User: What surface does the binder cover on this target, a DUF4375 domain-containing protein from Bifidobacterium? The binder is an 82-residue minibinder.

Target, possibly one domain of the protein: MLKIEKTLKELRDLQNTLHELGIEMSIKDADAETKSDYEDAAMTIDVYEPCRCFAWVGMDGVIHMRWNSYPDAFAWFRMNLLLDLARGYMLKADNITKSWTHLRRDLDGQADEMPLPDKLAGRKAEYEDAANRLRDLIKADPIAMDLSPYECERLERFLRDPQKERLLEYDPDDPFYRNMFNRSLIDRDGLTELGRKAMERYVASA

Starting design: MRRRRREEFIEAKIAEALDAFELFIEAFEEERGGEPISDEEFDRLAGFFKYDYDDDDDEFREYLYQAIDEILRRRRRRRRRR

Modelled complex:
Amino acid sequence: MLKIEKTLKELRDLQNTLHELGIEMSIKDADAETKSDYEDAAMTIDVYEPCRCFAWVGMDGVIHMRWNSYPDAFAWFRMNLLLDLARGYMLKADNITKSWTHLRRDLDGQADEMPLPDKLAGRKAEYEDAANRLRDLIKADPIAMDLSPYECERLERFLRDPQKERLLEYDPDDPFYRNMFNRSLIDRDGLTELGRKAMERYVASA
Amino acid sequence: MRRRRREEFIEAKIAEALDAFELFIEAFEEERGGEPISDEEFDRLAGFFKYDYDDDDDEFREYLYQAIDEILRRRRRRRRRR
């Protein structure tokens, strides 16, 4: 089986998985505009909701997304796409609260955080539920526990910090903490049991 | 490139912002026990979306401004025709 055929089979399986979650991922022949930017592109992958994700498959069957290529690691492409989509829903949920608070501050001088009206709270909860379903898929994949050396060093620093709960509260939009949270390796209480096992696994492989 | 793909990106972001605009209208109506948003509240909400809706993309902001402004013009025409 050609490598591109194996890649497309894995993409179709992912497409079906995302469809069951209400996420439409298109897989199409690369058009002339794409080939102008990436001359060896054979296929494009697009998601528009919950956020814009774009990837392309080369004639050699290698997937590319942003600045990364995945020559031997479809599982990491899948993982990074799921993380991006979970982030997309989390940002949509957060934007409801930020925008409503900003608007009410501008209109009536509200300085304190206000409870969301029921319609906004409901929409926010829908986005949070969607993000949690993606987090369940991420958690179920064993590679979520595969730490890079940088990630392990960063988690060790976090654990040694006497104000680690404050770090999570202070910088909730830090890409590292968001990644670890969506992989279920940390939560608001600190390192999870999966996070502990991931660090032990990394040390054992050294 | 990228003109068609960028247009699709901007169209998706506009649709999301306009959905949020309508959702905020519904939130005002909820606070008022189901009564329609007032013209003053509507004009303020529209101004917020035209100038203050948080997004980093200048092209998106310009298109959103135009979309909201068209909604305002259509609403003002309906009020004058009563």

Advisor: The site is mostly helical, with nonpolar side chains set among charged ones, and it extends over neighbouring strands and loops. All structures and binding effects discussed here are computed by a model, and none is a laboratory measurement.

User: What does A27F, in the binder's first helix, do in the first trial?

Advisor: It scores below the starting design. Phenylalanine adds considerable bulk, but neither version has a reliably predicted position on the target, so contacts cannot explain the drop.

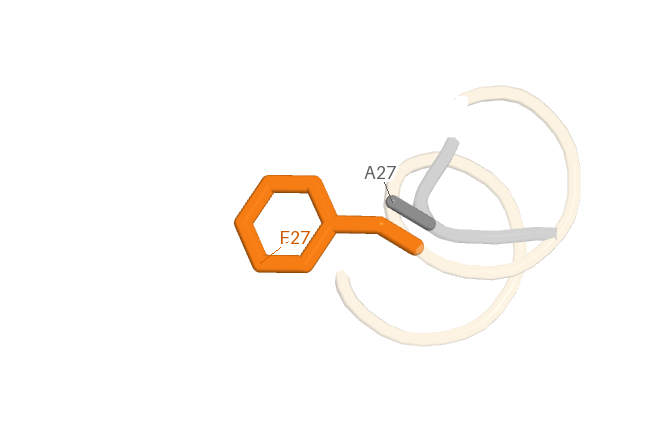
A27F, with the old binder laid onto the new pose and no target residue near enough to draw; close-ups show old side chains gray, new ones orange and target residues blue. In every panel, a dashed line is a polar contact in that particular model; the discussion ignores those that don't recur across predictions.

User: How about F9L in the first helix with F48Y in the second?

Advisor: The pair is expected to hurt. One aromatic ring goes and another gains a hydroxyl, while the binder's placement stays uncertain.

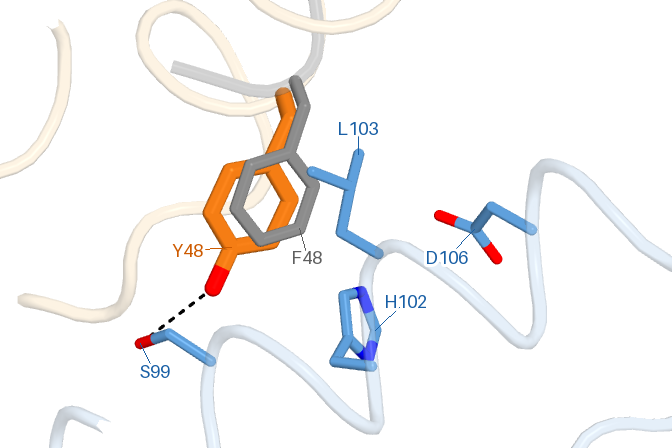
F48Y beside target Ser99, His102, Leu103 and Asp106.

User: And L23I, F28L and F48R together?

Advisor: They underperform in silico. Two rings are removed and a positive charge is added, but without a dependable model of the complex, the cause is unknown.

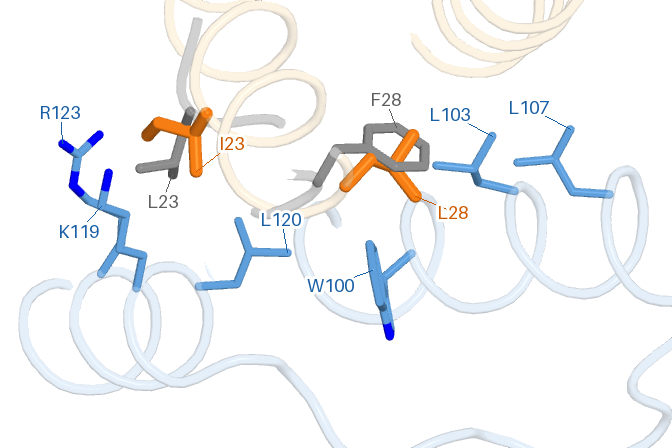
F28L and L23I with target Trp100, Leu103, Leu107, Lys119, Leu120 and Arg123.

User: What happens with E30M?

Advisor: Predicted affinity falls. Exchanging this first-helix acid for a flexible nonpolar side chain leaves the binding arrangement unresolved.

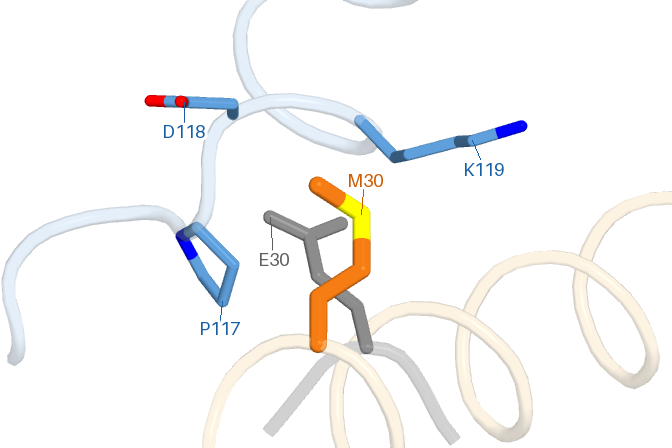
E30M near target Pro117, Asp118 and Lys119.

User: What if F9L is paired with A27G?

Advisor: That design is inferior by the score. Glycine generally destabilizes helices, which may contribute, but there are no trustworthy contacts to examine.

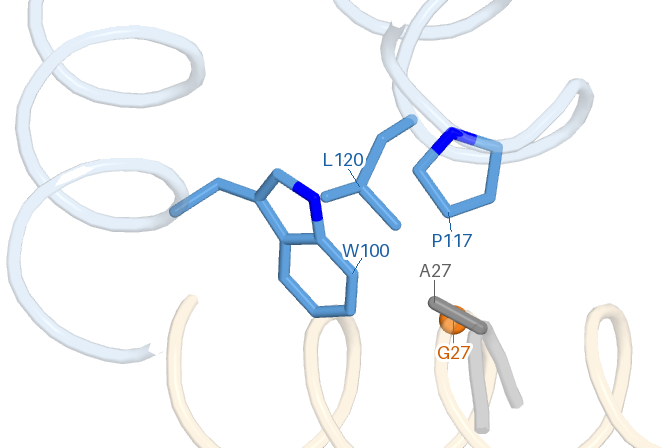
A27G with target Trp100, Pro117 and Leu120.

User: How does Y53I fare, in the second helix?

Advisor: It scores below the start. Isoleucine lacks tyrosine's ring and hydroxyl, though the uncertain placement hides whether either matters here.

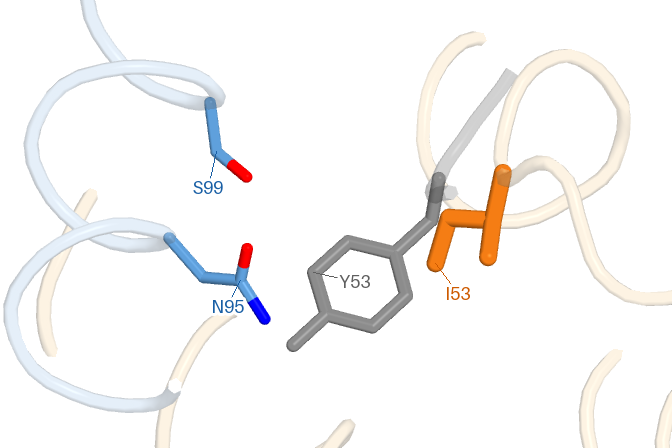
Y53I beside target Asn95 and Ser99.

User: What about M1F, at the binder's tip, with F9L and L23I?

Advisor: These nonpolar exchanges are expected to hurt. No clear binding arrangement emerges to explain why, and the start remains the best design so far.

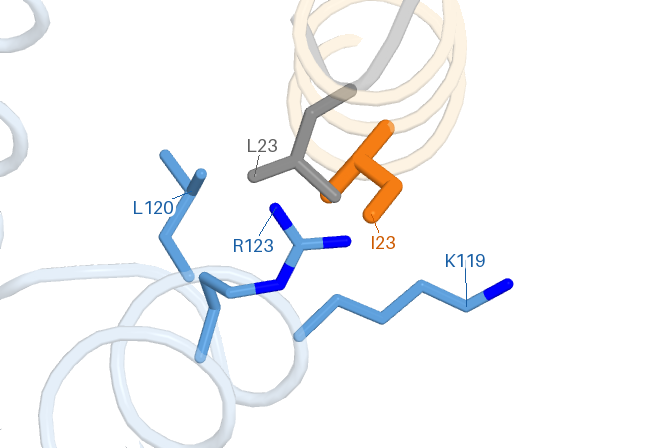
L23I near target Lys119, Leu120 and Arg123.

User: What comes of R2T and F24Y?

Advisor: Predicted affinity rises, and both mutations are carried forward. Where the binder had no settled position, it now has defined contacts. Its Thr2, in the opening loop, rests against target Glu33, and its Tyr24, in the first helix, lies on target Ser99, Trp100, Leu103 and Leu120. A ring with a polar tip plausibly suits that mostly nonpolar patch, although this trial cannot divide the credit.

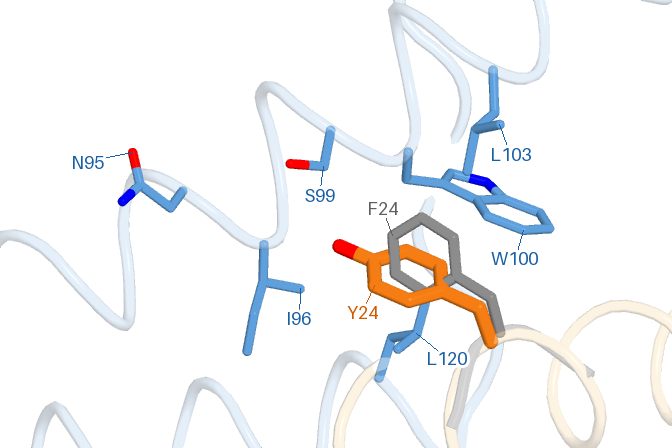
F24Y among target Asn95, Ile96, Ser99, Trp100, Leu103 and Leu120.

User: On that background, what do F28L and E30A do?

Advisor: They underperform the best design so far in silico, and the placement becomes uncertain again. Binder Phe28 had covered target Trp100 and Leu107. Binder Glu30 had touched target Pro117 and Asp118 and hydrogen-bonded to the backbone of Asp118 and Lys119, despite the former's matching charge. Leucine offers less surface and alanine cannot make those bonds, so either loss could matter.

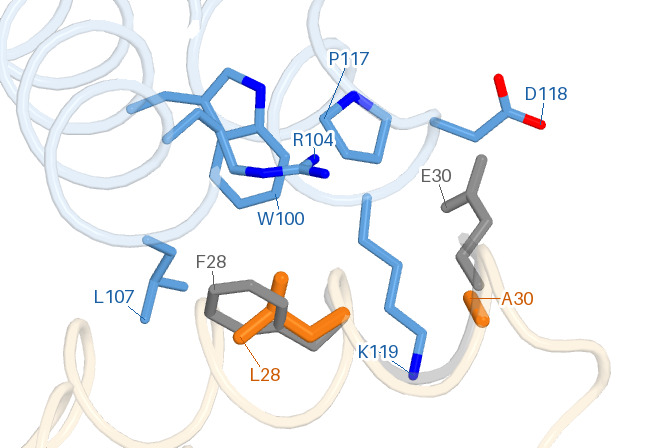
F28L and E30A with target Trp100, Arg104, Leu107, Pro117, Asp118 and Lys119.

User: How do R3E, R5Q and F9Y compare, early in the first helix?

Advisor: The score is about level, so they are not kept. Binder Arg5 had a salt bridge to target Asp46, a hydrogen bond to Thr44 and contact with Phe54, but sat near the positive Arg52. Gln5 just hydrogen-bonds to Asp46, so lost contacts may offset reduced repulsion. The binder's Tyr9 lies on target Tyr48 and Arg52, as phenylalanine did. Its Glu3 makes a backbone hydrogen bond to target Glu33, which arginine only grazed.

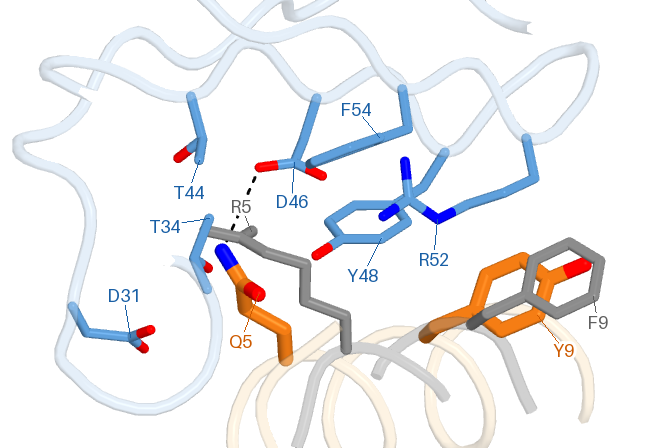
R5Q and F9Y with target Asp31, Thr34, Thr44, Asp46, Tyr48, Arg52 and Phe54.

User: And R5Q and F9Y with D58E?

Advisor: This combination is superior by the score and becomes the best design so far. Binder Gln5 gives up arginine's contacts and only brushes target Asp31, Asp46 and Tyr48, while binder Tyr9 keeps the same partners. Position 58, in the binder's third helix, has no lasting target contact with either acid. The contacts do not explain the gain, though glutamate generally suits helices better than aspartate.

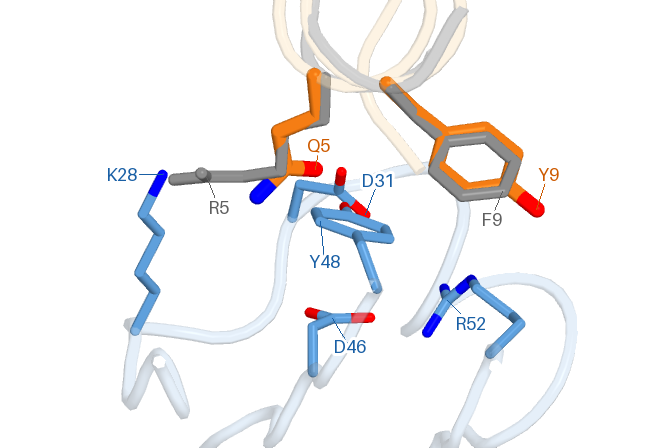
R5Q and F9Y near target Lys28, Asp31, Asp46, Tyr48 and Arg52, with the old binder laid onto the new pose.

User: What is the effect of D19S, Y24F and F48N?

Advisor: Predicted affinity falls sharply, and the model no longer places the binder reliably. Its Asp19 had formed a salt bridge with target Arg123, which serine cannot do. Its Tyr24, on the patch around target Trp100, loses the hydroxyl. Its Phe48 had covered target Ser99, His102 and Leu103, and asparagine is smaller and polar. Any of these changes might contribute.

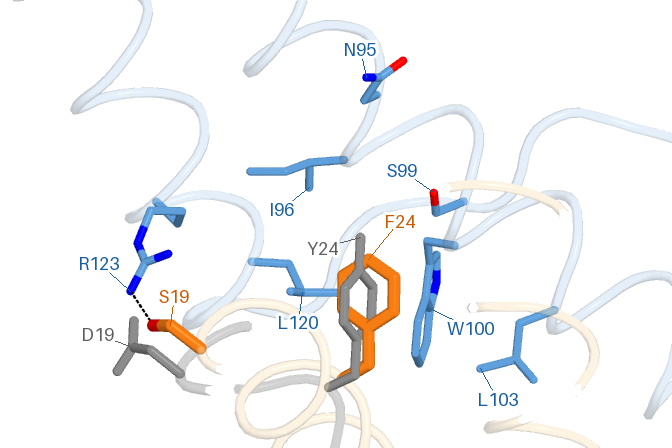
Y24F and D19S with target Asn95, Ile96, Ser99, Trp100, Leu103, Leu120 and Arg123.

User: What does A20M do alone?

Advisor: It scores far above the best design so far and is kept. Alanine at this first-helix position made no sustained target contact, whereas methionine reaches target Ile96 and Arg123. Binder Glu16 also gains a hydrogen bond to target Tyr127. The long, flexible side chain probably fills space that alanine left empty, and here the gain belongs to one mutation.

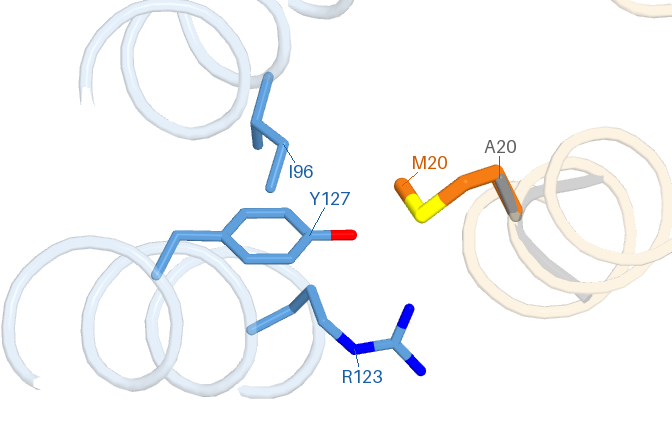
A20M with target Ile96, Arg123 and Tyr127.

User: What about E16H, F48S and D52L?

Advisor: Together they outperform the best design so far in silico, and all are carried forward. Binder Glu16 had a salt bridge to target Lys92 and the bond to Tyr127, but lay near the negative Glu49. His16 avoids that repulsion, resting on Lys92 and hydrogen-bonding to it.

In the binder's second helix, Leu52 takes over target Ser99, His102 and Leu103 from Phe48, where the old Asp52 scarcely reached His102. Binder Ser48 now hydrogen-bonds to target Asp106. The patch thus keeps a nonpolar cover, which may be why losing the ring is tolerated here. Elsewhere, binder Glu26 gains contact with target Lys119, while binder Met20 slips off target Arg123 and binder Tyr24 off target Trp100.

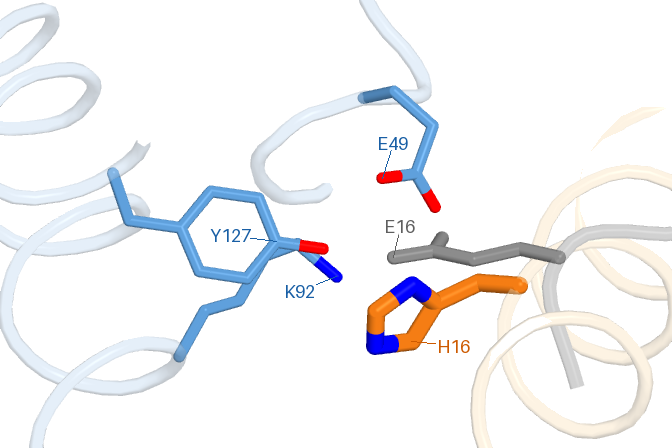
E16H with target Glu49, Lys92 and Tyr127.

User: How do E8L and E30K fare?

Advisor: Predicted affinity is essentially unchanged, and neither is kept. Binder Leu8 still touches target Tyr48, but lacks glutamate's hydrogen bond to it and salt bridge to target Lys28. Binder Lys30 loses the backbone bonds to target Asp118 and Lys119 and finds no stable partner. Removing an acid from beside Asp118 may partly compensate.

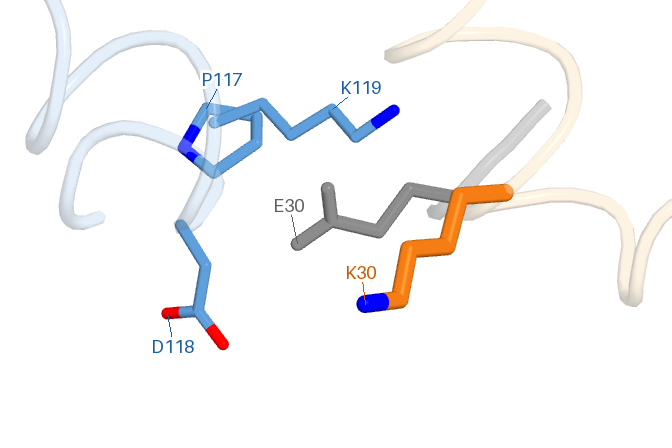
E30K near target Pro117, Asp118 and Lys119.

User: And E30K with Y51H?

Advisor: That pairing is expected to hurt, so it is dropped. Binder Lys30 again loses glutamate's contacts. In the second helix, binder Tyr51 had leaned on target His102, and the smaller histidine does not stay in touch. Since E30K was tolerated alongside E8L, suspicion falls on Y51H, but neither is tested alone.

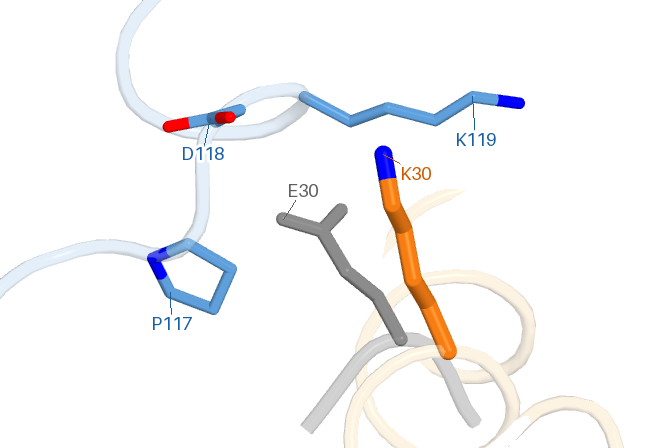
E30K beside target Pro117, Asp118 and Lys119.

User: What do R3E, E8A and E31T give?

Advisor: They score about the same as the best design so far, which stands. Binder position 3 keeps its backbone bond to target Glu33, and binder Ala8 touches target Tyr48 without glutamate's polar bonds. Binder Thr31 stays on target Trp100 but loses Pro117 and the salt bridge to Arg104. It also removes a negative charge near target Asp108, so the effects may cancel.

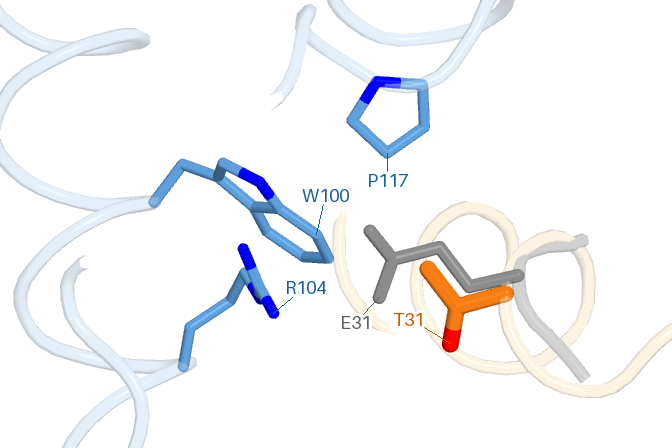
E31T with target Trp100, Arg104 and Pro117.

User: What does L18I do?

Advisor: It makes no appreciable difference in silico and is not kept. Neither side chain maintains contact with the target from this first-helix position, which fits the flat result.

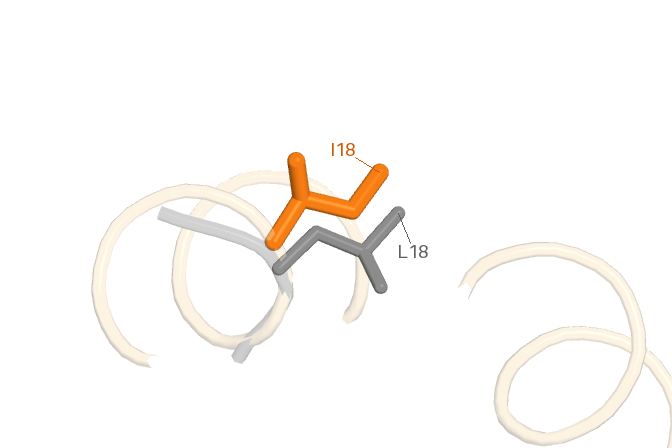
L18I, with no target residue close enough to draw.

User: Which design is best overall, and what does this target want from a binder?

Advisor: The best carries R2T, R5Q, F9Y, E16H, A20M, F24Y, F48S, D52L and D58E. It scores far above the start and has a confidently predicted interface, though real binding is unknown.

Its sequence is: MTRRQREEYIEAKIAHALDMFELYIEAFEEERGGEPISDEEFDRLAGSFKYLYDDDDEEFREYLYQAIDEILRRRRRRRRRR

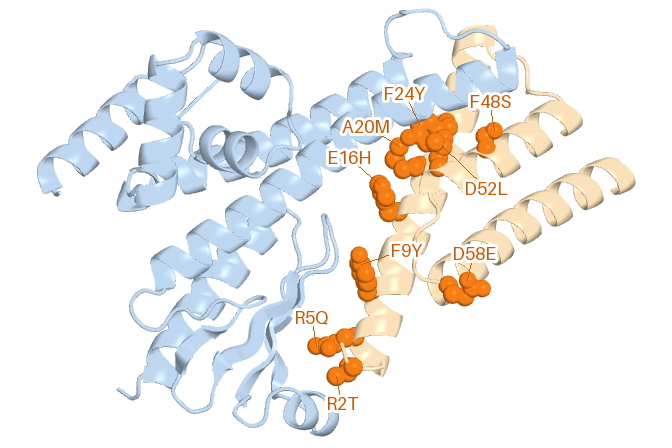
The whole final complex, with the target pale blue, the binder pale orange and side chains that differ from the start as orange spheres.

The predictions favor broad nonpolar coverage of the target's helices. Binder position 20 benefits from a long side chain such as methionine against target Ile96, the clearest single gain. The binder's Leu23, Tyr24, Ala27, Phe28, Leu45 and Leu52 together cover target Trp100, Leu103, Leu107 and Leu120. Its Tyr51 meets target His102, and its Tyr9 meets target Tyr48 and Arg52.

Around that core, the favored design has polar partners: binder Asp19 for target Arg123, His16 for target Lys92, Ser48 for target Asp106, Arg32 for target Asp108 and Tyr53 for target Asn95. The binder's glutamates at 8, 30 and 31 also make polar bonds, but appear replaceable in some combinations.

The predictions argue against shrinking the binder's rings at 28 and 51, reverting Tyr24, removing the acid at 19, or leaving the patch around target His102 and Leu103 without a nonpolar cover. Each of those cautions comes from combined mutations, so all are less certain than the preference for methionine over alanine at 20.